Interviewer: What surface does the binder cover on this target, the UPF0122 protein KHW57_04415 from Clostridium sp.?

The target sequence is MEEFIYYNELYDIYKPLLTIKQQQYFEEYYYNNLSLSEISENYDISRNAISKQINVIRDKLKDYENKLNLHTKKEKIYKALESTSDHAVAEIIKNII

The starting nanobody, numbered sequentially along its chain, is QVQLQESGGGLEQAGDSLRLSCAASGLSVKYYLMGWFRQAPGKEREFVAYISGGSGFTYYTNSVKGRFTISRDNAKNTVYLQMNSLKPEDTAVYYCARIAVLGVGGKLEAEYYWGQGTQVTVSS

Here is the predicted structure of the unmutated complex.
């Protein structure tokens, strides 16, 4: 469960860096809860090819986060904003990042 | 400071429906991953459902998929769990949570902010 949450949160940030095909595979697996077999049937490719693509996507998401730290930075900023009394500015900042 | 307050629990019969609410303060539910967990007597707390921040994508444990629906109302800053077709095995204390998962040195570290819980009891 926690691994699913983590990759979904990375995907929300780094989705534009993935190809359209990679986005489709990720969303079928993580959003629509399809099995590798179901995705294989829907896209008419082997289960091994889907499994490899899911692994490639996960590796890319981890690499982006290792280099850019946008998920980690966002969490730290959101936590810091919990202590401010200026809720209007906090909302603006949360919507930007 | 973050506070999560669950409500709506009660005694139901099998097949009934019940809606739980989780009112949040100190955070805006639209930006955070929010979840429902449950704990039956003598068992560990288990995952039920979550809704992602931003896009509002939902995910369910297999035993509740098709019966339970997680949702949120950003204007009321509240997360809901609609429980349909209740079964006796759904009997538990239900907890709302804010969930954060970070990658640290190749490991995942999870942080949870828990509510107080609300009792749901389903008789056969």
């Amino acid at each position: 469960m926690e691994e699913f949450i983590y990759y979904n949160e990375l995907y929300d940030i780094y989705k534009p860096l993935l190809t359209i095909k990679q986005q489709q595979y990720f969303e079928e697996y993580y959003y629509n809860n399809l099995s590798l077999s179901e995705i294989s049937e829907n896209y008419d490719i082997s289960r091994n090819a889907i499994s490899k693509q899911i692994n490639v996507i996960r590796d890319k998401l981890k690499d982006y986060e290792n280099k850019l730290n946008l998920h980690t930075k966002k969490e730290k900023i959101y936590k810091a904003l919990e202590s401010t009394s200026d809720h209007a500015v906090a909302e603006i900042i949360k919507n930007i990042i | 400071q973050v506070q999560l307050q669950e409500s709506g629990g009660g005694l139901e019969q099998a097949g009934d429906s019940l809606r739980l609410s989780c009112a949040a303060s100190g955070l805006s539910v639209k930006y955070y991953l929010m979840g429902w967990f449950r704990q039956a007597p003598g068992k560990e707390r288990e995952f039920v459902a979550y809704i992602s921040g931003g896009s509002g994508f939902t995910y369910y444990t297999n035993s509740v998929k098709g019966r339970f629906t997680i949702s949120r109302d950003n204007a009321k800053n509240t997360v809901y769990l609609q429980m349909n077709s209740l079964k006796p095995e759904d009997t538990a204390v239900y907890y709302c949570a804010r969930i954060a998962v970070l990658g640290v040195g190749g490991k995942l570290e999870a942080e949870y902010y828990w509510g107080q819980g609300t009792q749901v009891t389903v008789s056969s």

Designer: A mostly helical surface, rich in glutamate and tyrosine. It includes the target's first dozen residues, a patch around its Tyr31, and the C-terminal helices. All structures and binding effects discussed here are computed predictions, not measurements.

Interviewer: The first step is Tyr50Glu, in CDR2.

Designer: The modelled interface deteriorates sharply. Tyrosine rests on target Ile5 and hydrogen-bonds to Asn8, whereas the variant has no reliable pose. Losing the ring and adding negative charge near an acidic helix probably both hurt.

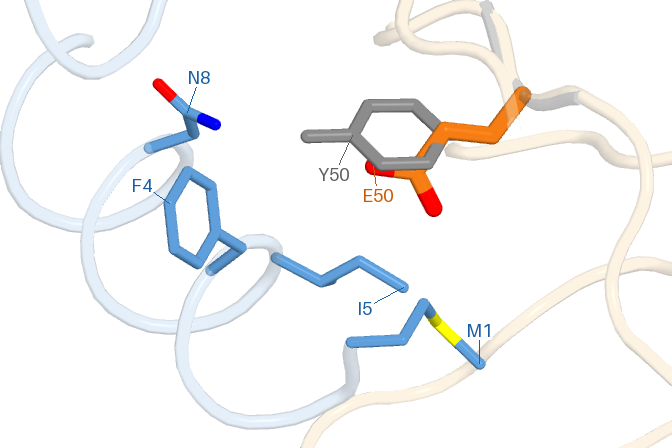
Tyr50Glu overlaid on the earlier pose near target Ile5 and Asn8, with the old side chain gray, the new orange and target residues blue. Here and below, any dashes link polar atoms that lie close in one sampled model; some don't hold up in repeat predictions, and the text doesn't count them.

Interviewer: What about Tyr59Gln, also in CDR2?

Designer: It is computed to be neutral. Packing against target Phe4 and Asn33 gives way to hydrogen bonds with Asn33 and the Tyr30 backbone, apparently an even trade.

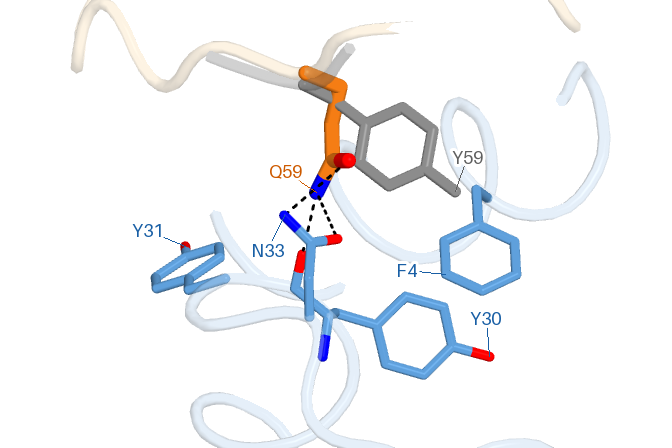
Tyr59Gln beside target Phe4, Tyr30 and Asn33.

Interviewer: And Ser55Ala, in the same loop?

Designer: The two are level by the score. Serine only grazes target Asp12 here, so alanine, with no lasting contact, gives up little.

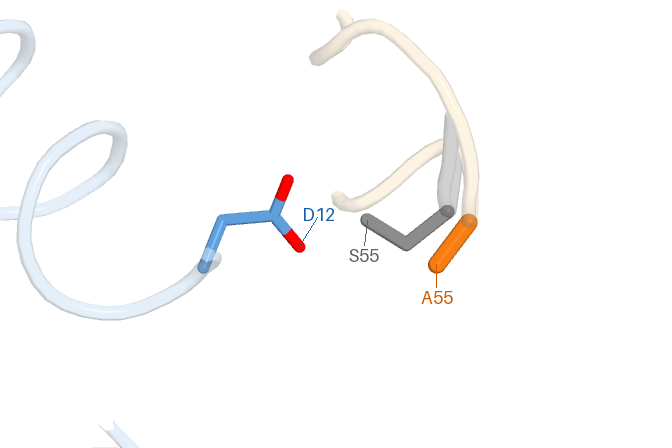
Ser55Ala near target Asp12.

Interviewer: Staying in CDR2, Phe57His?

Designer: This edit is computed to be favorable and enters the baseline. Both rings lie against target Tyr31, so contacts don't explain the gain. A smaller, more polar ring may suit this patch.

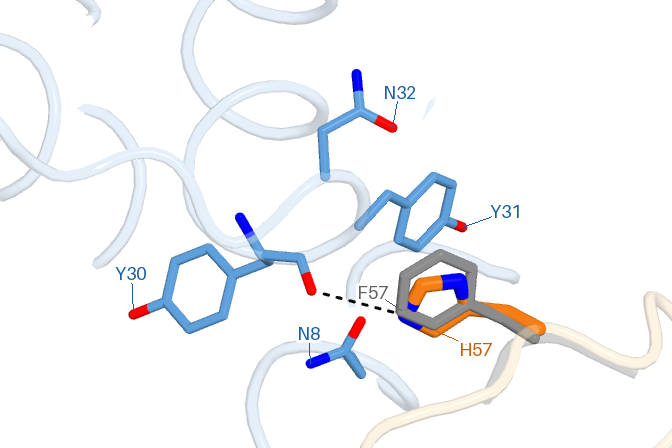
Phe57His with target Asn8, Tyr30 and Tyr31.

Interviewer: How does Tyr31Val/Tyr32Phe, in the binder's CDR1, fare?

Designer: The pair is inferior by the score. Binder Tyr31 packs against target Tyr78 and Lys94 and hydrogen-bonds to Glu91 and Asn95, while valine just brushes Lys74 and Lys94. Phe32 keeps target Tyr78 but lacks the hydroxyl that bonds to Glu82. This step cannot apportion the blame.

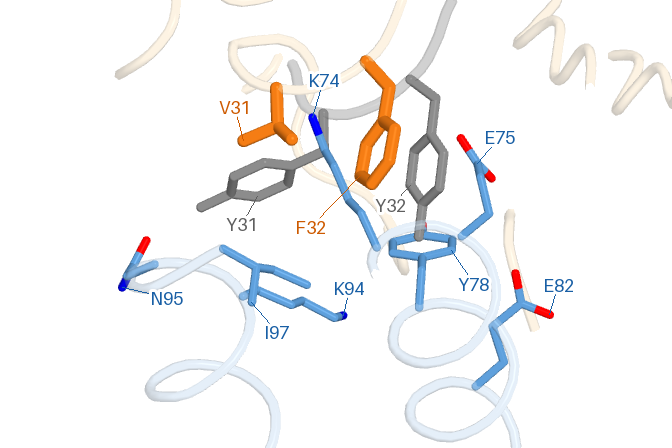
Tyr31Val/Tyr32Phe near target Tyr78, Glu82, Lys94 and Asn95.

Interviewer: Next is Leu33Val/Ala100Ile, spanning CDR1 and CDR3.

Designer: The modelled interface improves, and both edits are carried forward. Valine keeps leucine's contact with target Ile5 and adds Glu9. Isoleucine leans on target Glu75, which alanine scarcely reaches, although binder Arg98 loses its salt bridge there. Closer packing may outweigh that loss, but neither edit can be credited alone.

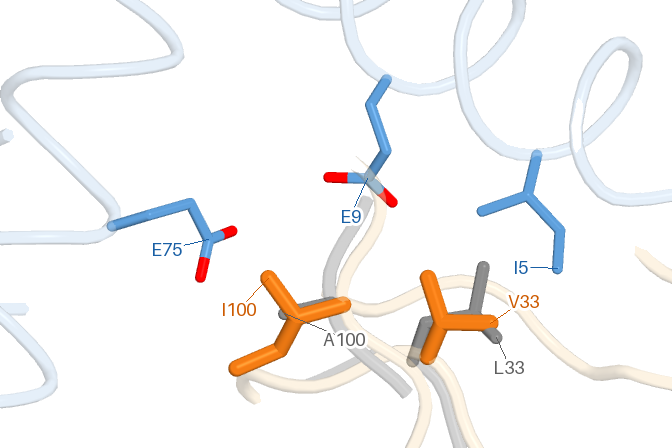
Leu33Val/Ala100Ile with target Ile5, Glu9 and Glu75.

Interviewer: What does Ser52Pro do in CDR2?

Designer: The modelled interface holds steady. Serine skims target Glu9 and Asp12, proline only Glu9. Binder Ser55 loses a hydrogen bond it now makes to Asp12, perhaps offset by new ones from binder Tyr59 to target Asn8 and from the binder's Val101 backbone to target His71.

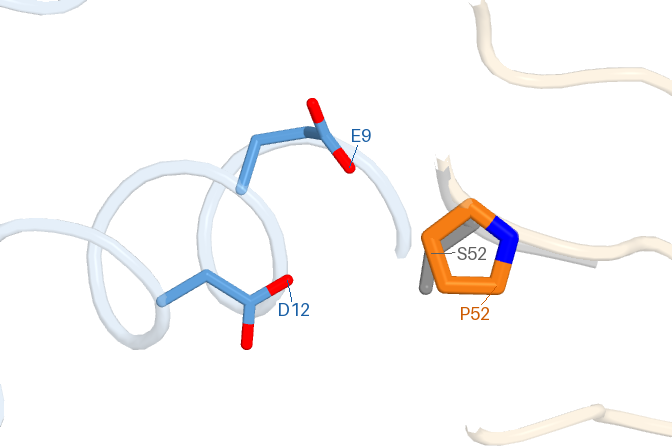
Ser52Pro near target Glu9 and Asp12.

Interviewer: And Tyr32Phe by itself?

Designer: It is computed to make little difference. The ring stays on target Tyr78 while the hydrogen bond to Glu82 goes, suggesting the hydroxyl is dispensable here. The baseline keeps tyrosine.

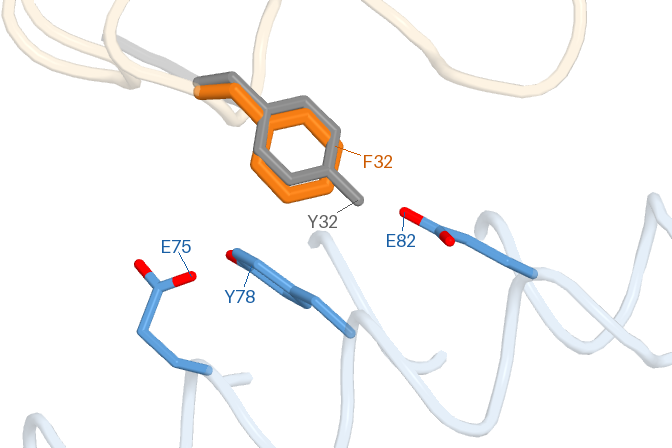
Tyr32Phe beside target Tyr78 and Glu82.

Interviewer: Then Leu108Val/Tyr112Ile, both in CDR3?

Designer: Together they are computed to be unfavorable. Valine retains leucine's contacts with target Glu3 and Tyr6 and adds Glu2. Isoleucine cannot replace tyrosine's hydrogen bond to Glu2 and finds no stable partner. That is a plausible cost, though not an isolated one.

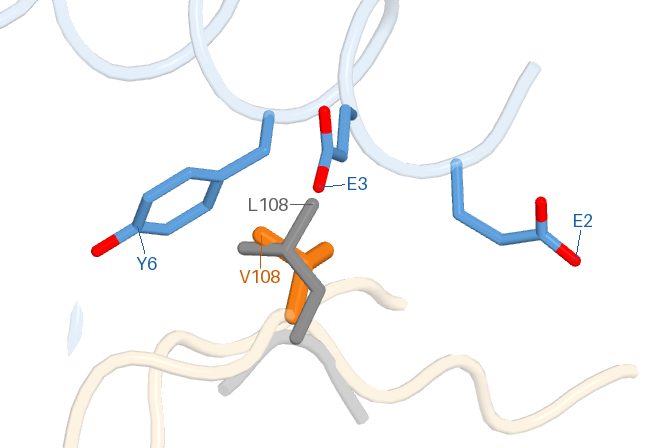
Leu108Val with target Glu2, Glu3 and Tyr6.

Interviewer: What happens with Tyr59Ile/Tyr112Arg?

Designer: This variant is far inferior by the score, although arginine turns the hydrogen bond with target Glu2 into a salt bridge. Isoleucine leaves target Phe4 and Asn33, and binder Phe37, in the framework, comes off target Met1. The charge pair may not repay the lost packing, but either edit could be responsible.

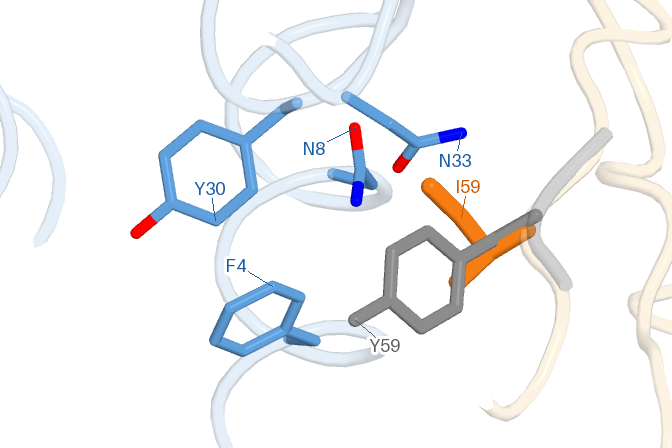
Tyr59Ile near target Phe4, Asn8, Tyr30 and Asn33.

Interviewer: What about the binder's Tyr31Val alone?

Designer: It is superior by the score and becomes the baseline. Valine gives up hydrogen bonds to target Glu91 and Asn95 but still packs against Tyr78 and Lys94. Its neighbors engage too: binder Ser28 hydrogen-bonds to target Lys94, binder Lys30 forms a salt bridge with target Glu91, and binder Tyr32 bonds to the target's Lys79 backbone. The smaller side chain may let CDR1 settle closer. The earlier pairing also removed the Tyr32 hydroxyl and used a different baseline, so context seems to matter.

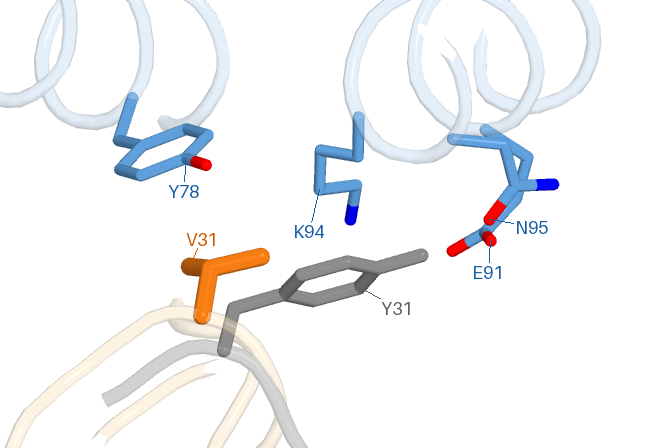
Tyr31Val with target Tyr78, Glu91, Lys94 and Asn95.

Interviewer: Back in CDR2, Gly53Phe/Tyr59Arg?

Designer: The modelled interface deteriorates greatly. Glycine sits lightly by target Glu9 and Asp12, whereas phenylalanine reaches Lys74. Arginine keeps target Phe4 and hydrogen-bonds to Asn33. The binder also loses contacts with target Asp12, His71 and Thr72. The added ring may displace the loops, though arginine could contribute.

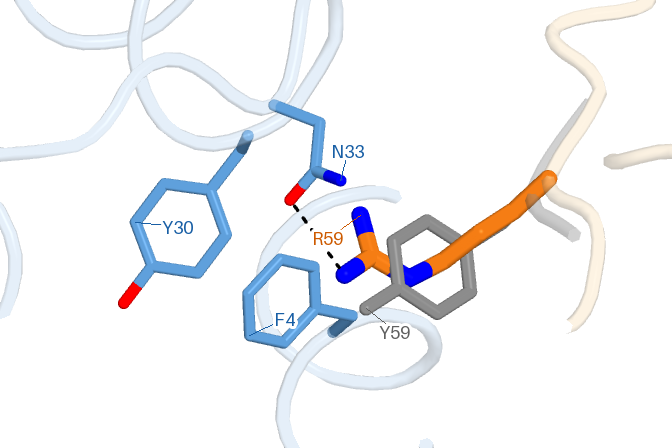
Tyr59Arg beside target Phe4, Tyr30 and Asn33.

Interviewer: And Tyr59His?

Designer: By the score it is a tie, so tyrosine stays. Histidine preserves packing on target Phe4 and hydrogen-bonds to Asn33. As with glutamine, a polar contact seems to stand in for some of the packing.

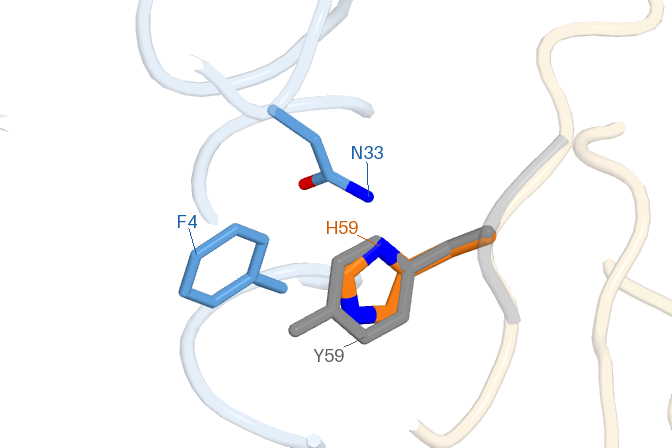
Tyr59His with target Phe4 and Asn33.

Interviewer: How about His57Phe/Ile100Leu?

Designer: The combination is computed to be unfavorable. Phenylalanine keeps target Tyr31 and adds Asn8. Leucine keeps target Glu75 but misses Lys79, which isoleucine now touches, and binder Leu102 leaves target Thr72. Undoing the earlier histidine gain probably contributes, leaving leucine's share uncertain.

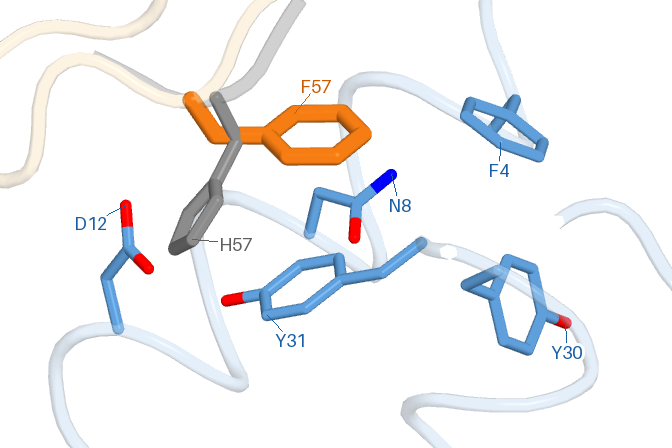
His57Phe near target Asn8, Tyr30 and Tyr31.

Interviewer: What does Gly53Trp give?

Designer: It is much inferior by the score. Where glycine hardly meets the target, tryptophan presses against Ile13 and Lys74, while binder Val31 loses target Lys94. As with phenylalanine, bulk here may disturb the surrounding fit.

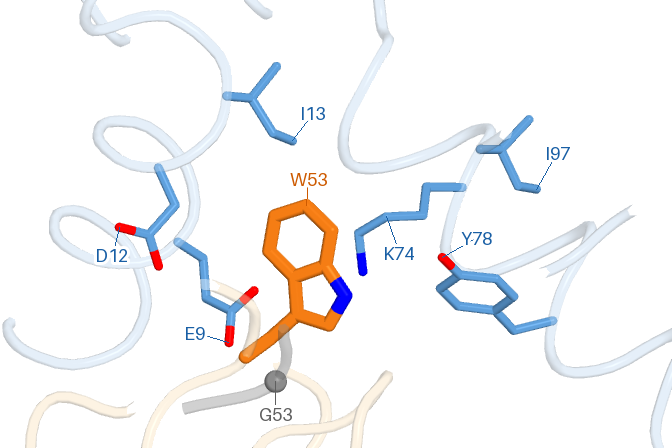
Gly53Trp among target Glu9, Asp12, Ile13 and Lys74.

Interviewer: And Ser55Gly/Arg98Pro, in CDR2 and CDR3?

Designer: They are computed to be strongly unfavorable. Glycine drops serine's hydrogen bond to target Asp12. Proline removes arginine's like-charge encounter with target Lys79, but also its current salt bridge to Glu82. Binder residues 100 to 102 lose contacts as well, so proline may distort CDR3, though the edits are not separated.

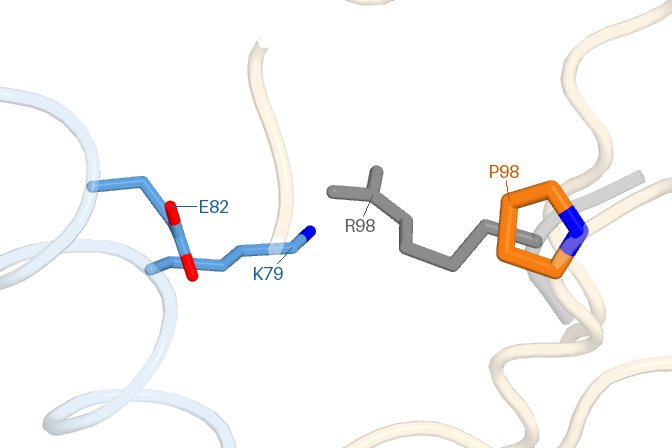
Arg98Pro near target Lys79 and Glu82.

Interviewer: What about Val31Ala, in CDR1?

Designer: The modelled interface deteriorates. Alanine keeps target Tyr78 but no longer packs against Lys94, so it is probably too small.

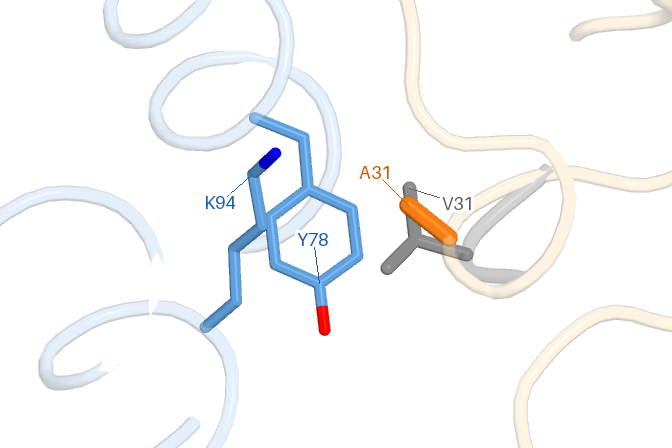
Val31Ala with target Tyr78 and Lys94.

Interviewer: Which design comes out best overall?

Designer: The one carrying Tyr31Val/Leu33Val/Phe57His/Ala100Ile. It is far superior to the start by the score, with a confidently predicted interface.

Its sequence is QVQLQESGGGLEQAGDSLRLSCAASGLSVKVYVMGWFRQAPGKEREFVAYISGGSGHTYYTNSVKGRFTISRDNAKNTVYLQMNSLKPEDTAVYYCARIIVLGVGGKLEAEYYWGQGTQVTVSS

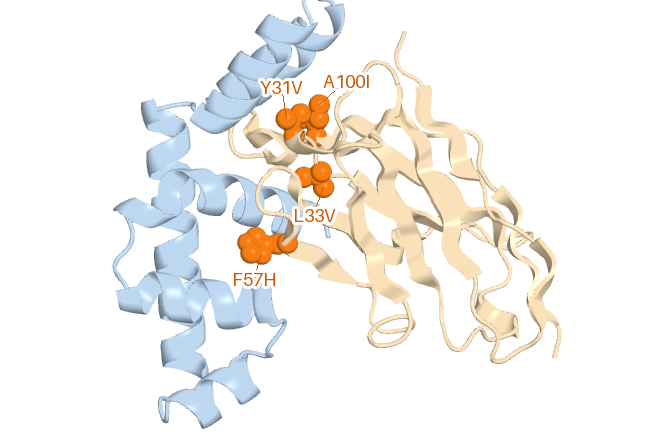
The final complex, with the target pale blue, the binder pale orange and side chains that differ from the start as orange spheres.

Interviewer: So what does this target want from a binder?

Designer: The predictions favor hydrophobic cover for its N-terminal helix. Binder Val33, Tyr50, Ile99 and Val101 surround target Ile5, Phe37 and Phe47 cover target Met1, and Leu108 meets target Tyr6. Binder Tyr50 and Tyr112 add hydrogen bonds to target Asn8 and Glu2. Histidine is preferred to phenylalanine at binder position 57, while 59 accepts tyrosine, histidine or glutamine.

Against the C-terminal helices, they favor valine at binder position 31 when Tyr32 lies beside it, with Lys30 and Arg98 pairing with target glutamates. Ile100, introduced together with Val33, packs against target Glu75 and Lys79.

They disfavor glutamate at binder position 50, large rings at 53 and alanine at 31. Proline at 98 and replacements for Tyr112 are suspect, though seen only in pairs. Judge each edit by what happens to its neighbors' contacts as well as its own.